Scientist: The target is a DUF3060 family protein from Roseateles, possibly a single domain of it: MRTSQPPIQIHRRLALAHLAGLGLLLTGCGGGSDEGNVYKLDGVRVKATVDKRGSYDIEVTGVDCELTVASDNRVGRLLITGVSNRVVVREGVTLDLIDFAGNSNRVEVPKGLKVRVVDSGSGNRVNER

The starting minibinder is: SPELFEAEKGFVRNVIRQYRRERHRGHFSDRMRRLVRTMQQLYREDPEIRRFIENNPELMRDFERMEREIMGQ

The predicted pose of the binder on its target:
């Protein structure tokens, strides 16, 4: 059986990939969204990768989610208000602040990364990998 | 796992606590809306959490009110 997508105004032109940047926002129900200079991840058991040009902040309100911050990205504040989330920070990322306001979250950073950590929650950790 | 279930119950309580604070202030933040959306997904997809909420009438009542006020446009 042969089924093809309808070729409807496909692009709306403007929806061209060029404006969406390189980041992927779709990873199931809930997920990441790119709202200006803040990338936001919510939902349950969502896996996503953020990859944006320029400096931005991140907010994680999810439960049992995994976020990968792509190499060489520049992140100001990583705010985690959810629970049991894992954030994996790749090589070359600059990250100014990890702000834990949730519980049982983990952030994995490259060895030698200098980052300030503020933790008003419980069971949170930052590990080097 | 038992650890995840306890964390998820804690999440449910934190969302409701934050909801009550913001309701008292008279304005719901975008973060509040995202927390509620995450709680809705948890309720739909996690039978243990669904049972936990349903077996606590006050939690169920707060959750339903929260859904109406924040997501029920």
């Amino acid at each position: 059986m042969r089924t093809s997508q309808p070729p409807i105004q496909i692009h709306r032109r403007l929806a061209l990939a060029h404006l969406a940047g390189l980041g992927l926002l779709l990873t199931g129900c809930g997920g990441g969204s790119d709202e200006g200079n803040v990338y936001k991840l919510d939902g349950v058991r969502v896996k996503a990768t953020v990859d944006k040009r320029g400096s931005y902040d991140i907010e994680v309100t999810g439960v049992d989610c995994e976020l990968t911050v792509a190499s060489d990205n520049r992140v100001g504040r990583l705010l985690i208000t959810g629970v049991s989330n894992r954030v994996v920070v790749r090589e070359g990322v600059t990250l100014d602040l990890i702000d834990f306001a949730g519980n049982s979250n983990r952030v994995e950073v490259p060895k030698g990364l200098k980052v300030r950590v503020v933790d008003s929650g419980s069971g949170n950790r930052v590990n080097e990998r | 796992s038992p650890e995840l279930f306890e964390a998820e119950k804690g999440f449910v309580r934190n969302v409701i606590r934050q909801y009550r604070r913001e309701r008292h202030r008279g304005h719901f933040s975008d973060r509040m809306r995202r927390l509620v959306r995450t709680m809705q997904q948890l309720y739909r997809e996690d039978p243990e959490i669904r049972r936990f909420i349903e077996n606590n009438p006050e939690l169920m009542r707060d959750f339903e009110r929260m859904e109406r006020e924040i997501m029920g446009q």

Colleague: All the structures and binding outcomes here come from computation, not measurement.

Scientist: The first round is D46E, in a binder loop where aspartate only grazes target R45. What happens?

Colleague: It ranks higher and becomes the parent, the design on which further replacements are made. E46 forms a salt bridge with target R45, as does binder E45, while bridges from binder E8 to target R45 and binder R34 to target E35 disappear. Glutamate's extra methylene probably brings the charge within reach.

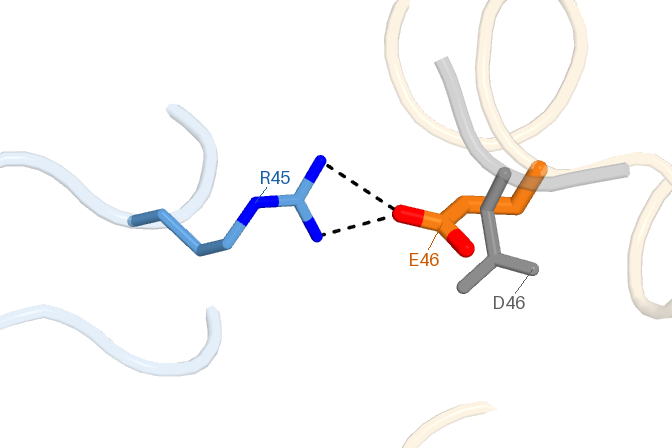
Binder replacement D46E beside target R45, with the old side chain gray, the new one orange and target residues blue. The close-ups each come from a single predicted structure, whose polar contacts are dashed; the discussion ignores those that don't recur across predictions.

Scientist: What about Q41K? This glutamine, in the binder's second helix, rests against target V44 and hydrogen-bonds to its backbone.

Colleague: That is predicted to diminish binding, so the parent stays. Lysine merely brushes target G43, the pose shifts, and binder T38 loses its hydrogen bond to that glycine. A neutral amide seems better suited to this loop's backbone than a long, charged side chain.

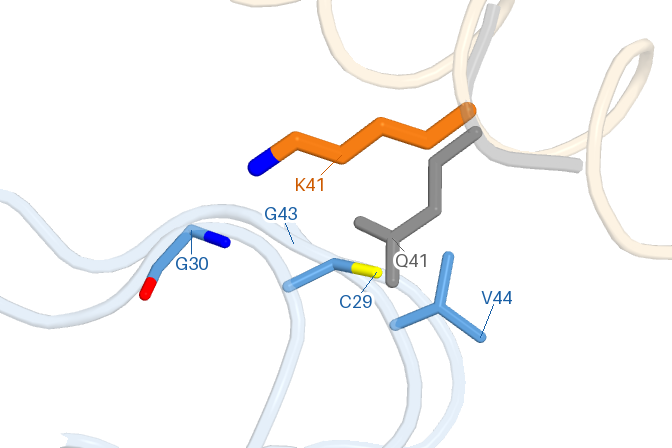
Q41K with target C29, G30, G43 and V44.

Scientist: One turn back, binder T38 hydrogen-bonds to the backbone of target G43 and nestles against G43, G62 and V63. How does T38G fare?

Colleague: It ranks far lower and is dropped. No reliable bound arrangement emerges, so its contacts are unknown. Glycine removes both the hydroxyl and the methyl group and tends to loosen helices, any of which could matter.

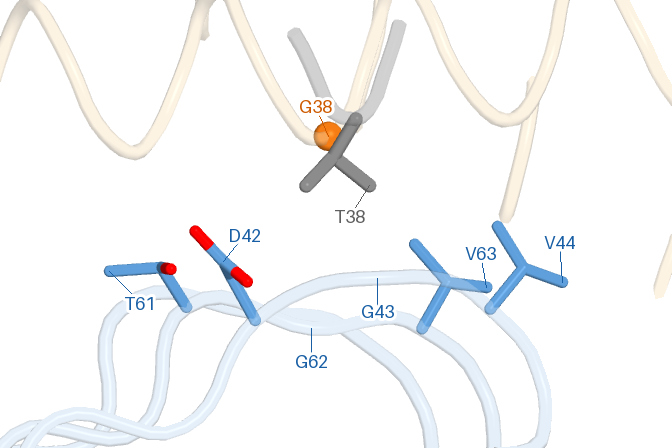
T38G with target D42, G43, V44, T61, G62 and V63.

Scientist: Binder R31, early in that helix, lies across target T61, L79 and T81. And with R31Q?

Colleague: The result is a poorer predicted binder, and we keep arginine. Glutamine makes only glancing contact with all three. It is probably too small to cover the surface that arginine's long side chain spans.

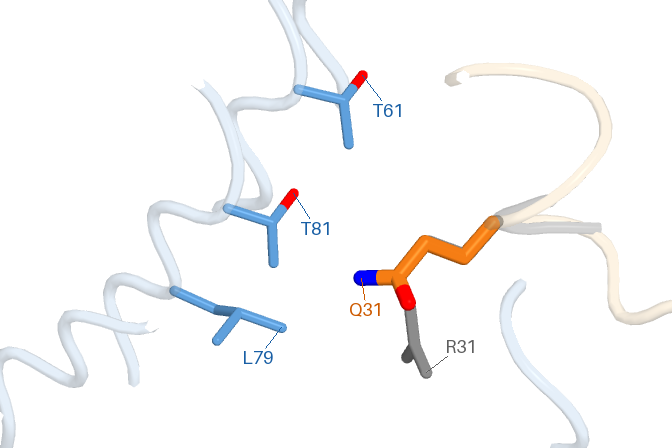
R31Q with target T61, L79 and T81, the old binder laid onto the new pose.

Scientist: Next is E8M+N14D, both in the first helix. E8 just skims target V63 and V83, and N14 skims target N103.

Colleague: Together they are predicted to boost binding, and both enter the parent. The pose shifts and M8 settles against target V63, while D14 remains marginal to N103 and binder E45 loses its salt bridge. Placing a nonpolar side chain on valine is a plausible gain, but this round cannot divide the credit.

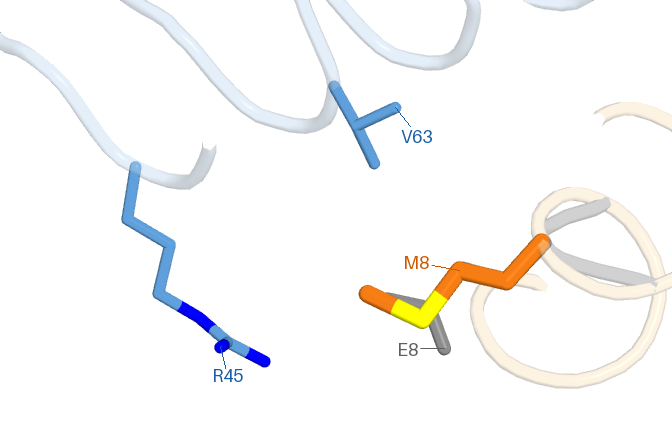
E8M with target R45 and V63, the old binder laid onto the new pose.

Scientist: Binder L42, late in the second helix, sits against target V44 and V63. What does L42H do?

Colleague: It makes a much poorer predicted binder, so leucine remains. The complex cannot be placed with confidence. I infer that the two valines want an aliphatic partner, and that histidine's polar ring has nothing there to satisfy its nitrogens.

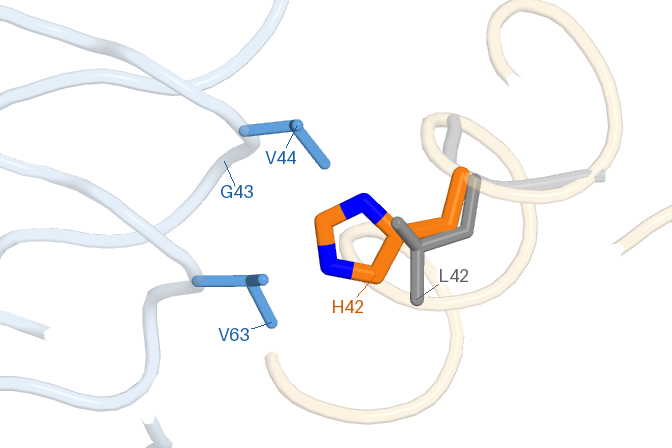
L42H with target G43, V44 and V63, the variant laid onto the earlier design's pose.

Scientist: And E54Q, in the third helix, where glutamate has no lasting contact with the target?

Colleague: It ranks about level with the parent and is not adopted. Glutamine stays clear of the target too, so this charge appears to matter little.

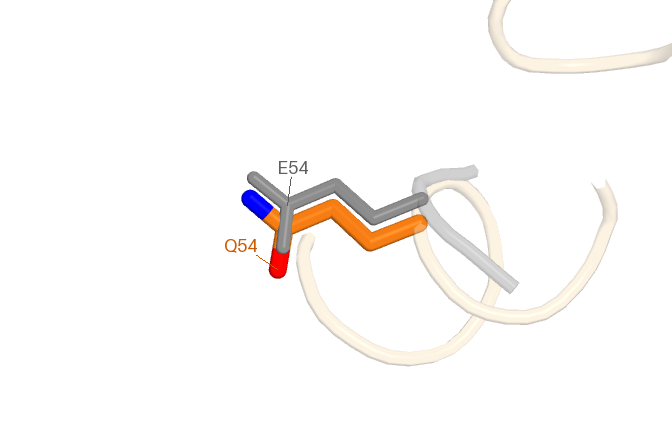
E54Q, with no target residue close enough to draw.

Scientist: R34E reverses a charge in the second helix. The arginine forms salt bridges with target E35 and D42, hydrogen-bonds to S33 and leans on K40, D42 and T61, though K40 shares its charge.

Colleague: The reversal ranks lower and is set aside. E34 pairs with target K40 and still touches D42 and T61, but it faces the like charge of E35, and binder D30 loses its own bridge to K40. The new pairing apparently cannot repay what arginine offers this mostly acidic patch.

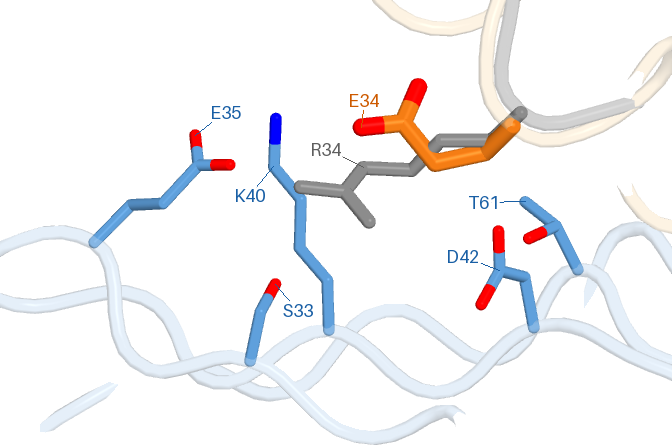
R34E with target S33, E35, K40, D42 and T61.

Scientist: Back at binder position 31, arginine now rests on target T81. How does R31Y compare?

Colleague: Predicted binding is essentially unchanged, and R31 stays. Tyrosine lies against target T61 in a shifted pose, while binder R34 comes away from target K40 and T61. Taken with the glutamine result, this suggests that size matters more here than positive charge.

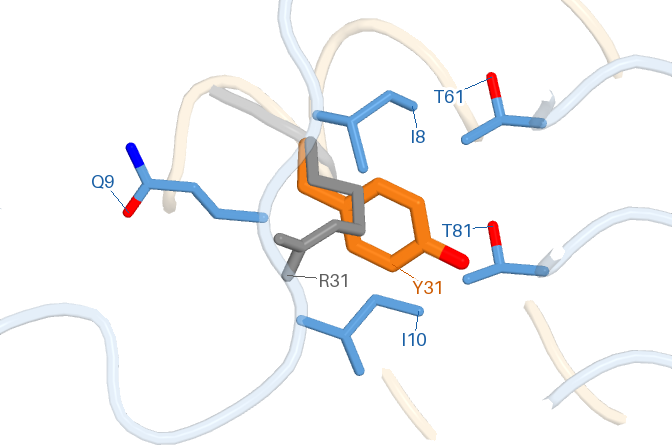
R31Y with target I8, Q9, I10, T61 and T81, the old binder laid onto the new pose.

Scientist: What of M8Q, which changes the binder methionine lying against target V63?

Colleague: It is a poorer predicted binder, so methionine is retained. Glutamine scarcely reaches target V63 or V83, and binder L4 leaves target D64, although binder E45 regains its bridge to target R45. Since the two side chains are similar in length, methionine's nonpolar character is the likely advantage.

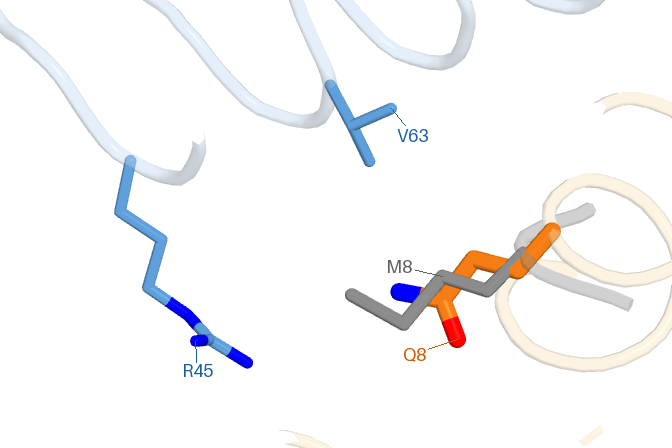
M8Q with target R45 and V63.

Scientist: R25H falls at the end of the first helix, where arginine makes no consistent target contact.

Colleague: The two designs rank about equally, and the parent stands. Histidine finds no regular partner on the target either, which probably explains the tolerance.

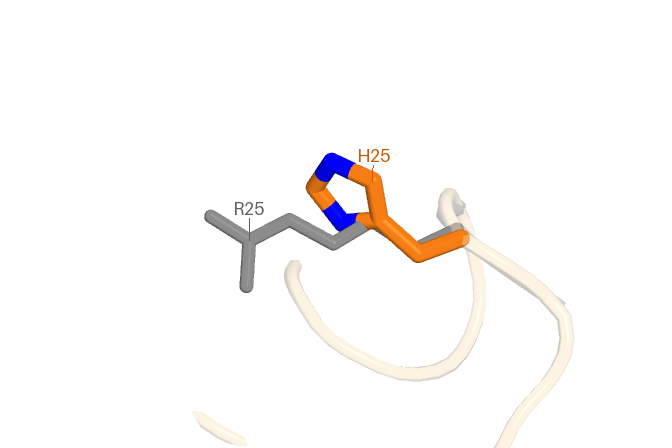
R25H, the old binder laid onto the new pose, with no target residue close enough to draw.

Scientist: Binder L35, in the middle of the second helix, touches target T61. What comes of L35Y?

Colleague: It is predicted to boost binding greatly and becomes the parent. Tyrosine covers both target T61 and T81 and hydrogen-bonds to T81, while binder R34 gives up contact with T61, and binder T38 with target G62. Threonines offer both methyl and hydroxyl groups, so a broad ring with a polar tip plausibly suits them better than leucine does.

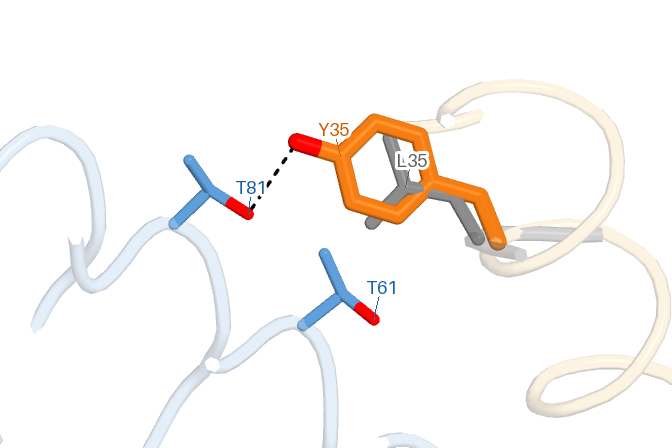
L35Y with target T61 and T81.

Scientist: Next door on the binder, V36 does not engage the target in any steady way. What about V36I?

Colleague: That ranks lower, and valine is kept. Isoleucine has no persistent target contact either, so the interface does not explain the result. The extra carbon might disturb the binder's own packing, but that is a guess.

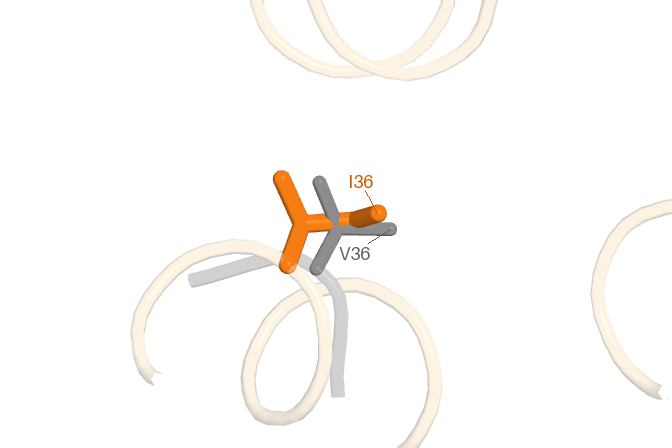
V36I, with no target residue close enough to draw.

Scientist: Now F11W+R34D. F11, in the first helix, covers target V63 and V83. R34 currently bridges to target E59 and lies along K40 and D42.

Colleague: The pair is predicted to diminish binding sharply, and neither is kept. W11 holds both valines and adds target G82. D34 pairs with target K40 and touches T61, but sits near the negative D42 and E59. The pose shifts, binder A7 leaves target V83, and binder D30 loses its K40 bridge. Repulsion at 34 would fit the R34E result, but tryptophan's share is unknown.

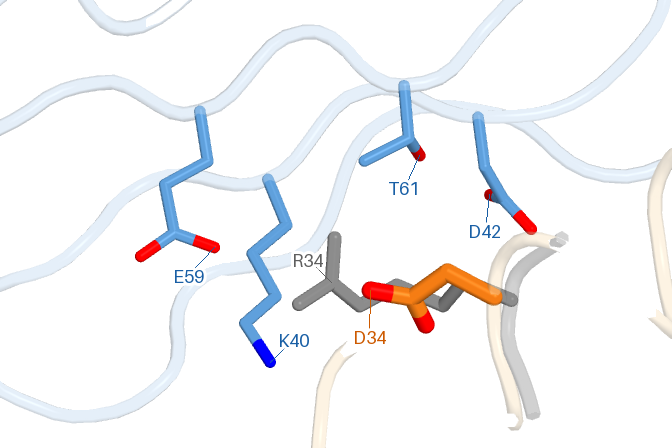
R34D with target K40, D42, E59 and T61.

Scientist: Binder R37, in the second helix, forms a salt bridge with target D42. R37K keeps the charge, so how does it rank?

Colleague: Lower, and arginine stays. Lysine hardly meets D42, and the bridge is gone. Arginine's longer reach and broad guanidinium group likely allow a pairing that charge alone does not secure.

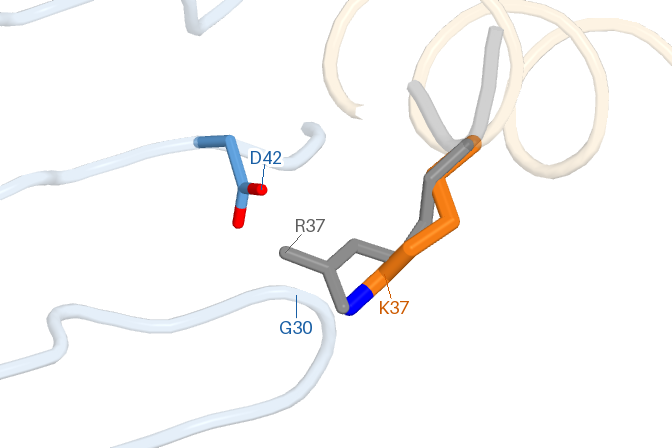
R37K with target G30 and D42.

Scientist: Consider D30I+Y35L. D30, at the start of the second helix, bridges to target K40 while sitting near the like-charged E35. Y35 spans target T61 and T81, hydrogen-bonding to the latter.

Colleague: This is a far poorer predicted binder, and the parent is unchanged. I30 only brushes target K40, and L35 retains just T61, though binder F11 gains contact with target G82. Undoing the tyrosine probably accounts for much of the drop, given its effect alone. The cost of D30I cannot be separated out.

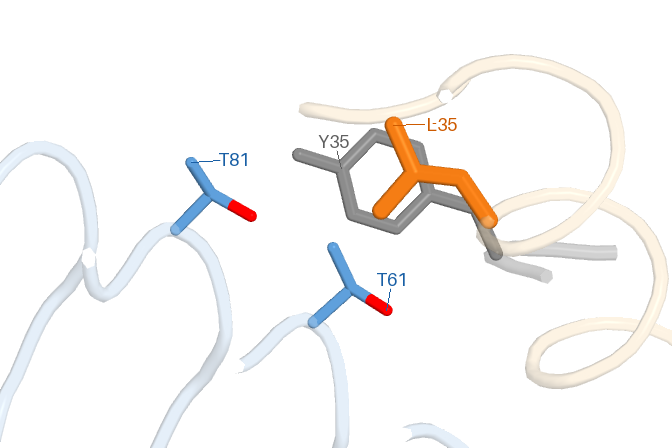
Y35L with target T61 and T81.

Scientist: And R34Q, putting a neutral side chain in place of the binder arginine that pairs with target E59 and lies beside K40 and D42?

Colleague: It ranks lower and is not taken forward. In a shifted pose, glutamine touches target K40, D42 and T61 but forms no salt bridge. Both neutral and acidic replacements fall short, which suggests that pairing with the target's acids outweighs any repulsion from K40.

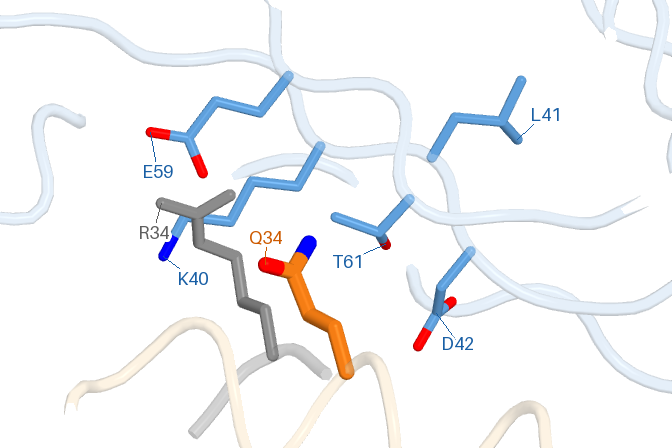
R34Q with target K40, L41, D42, E59 and T61.

Scientist: Which design comes out best overall?

Colleague: The one carrying E8M+N14D+L35Y+D46E, which ranks far higher than the start and has a confidently predicted interface. Its sequence is: SPELFEAMKGFVRDVIRQYRRERHRGHFSDRMRRYVRTMQQLYREEPEIRRFIENNPELMRDFERMEREIMGQ

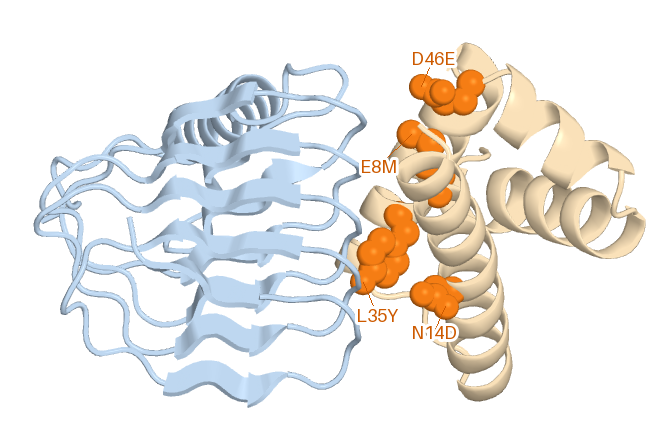
The whole final complex, with the target pale blue, the binder pale orange and side chains that differ from the start as orange spheres.

Scientist: So what does this target want from a binder?

Colleague: The predictions favor a second helix that matches each patch it crosses. That means tyrosine at binder position 35 for target T61 and T81, with a large neighbor at 31, either arginine or tyrosine. It means T38 and Q41 to hydrogen-bond to the backbone of target G43 and V44. Nonpolar binder residues L42, M8 and F11 gather around target V63, with L42 also reaching V44 and F11 reaching V83.

Among charges, they favor binder arginines at 34 and 37 for target E59 and D42, and glutamate at 46 for target R45. Binder D30 pairs with target K40, though its value is not tested alone.

They disfavor glycine at binder position 38, polar side chains at 8 or 42, lysine at 37 or 41, glutamine at 31, and an acid or amide at 34. Away from the interface, the replacements at 25 and 54 make little difference, but V36I ranks lower, so a position without target contacts is not necessarily free to change.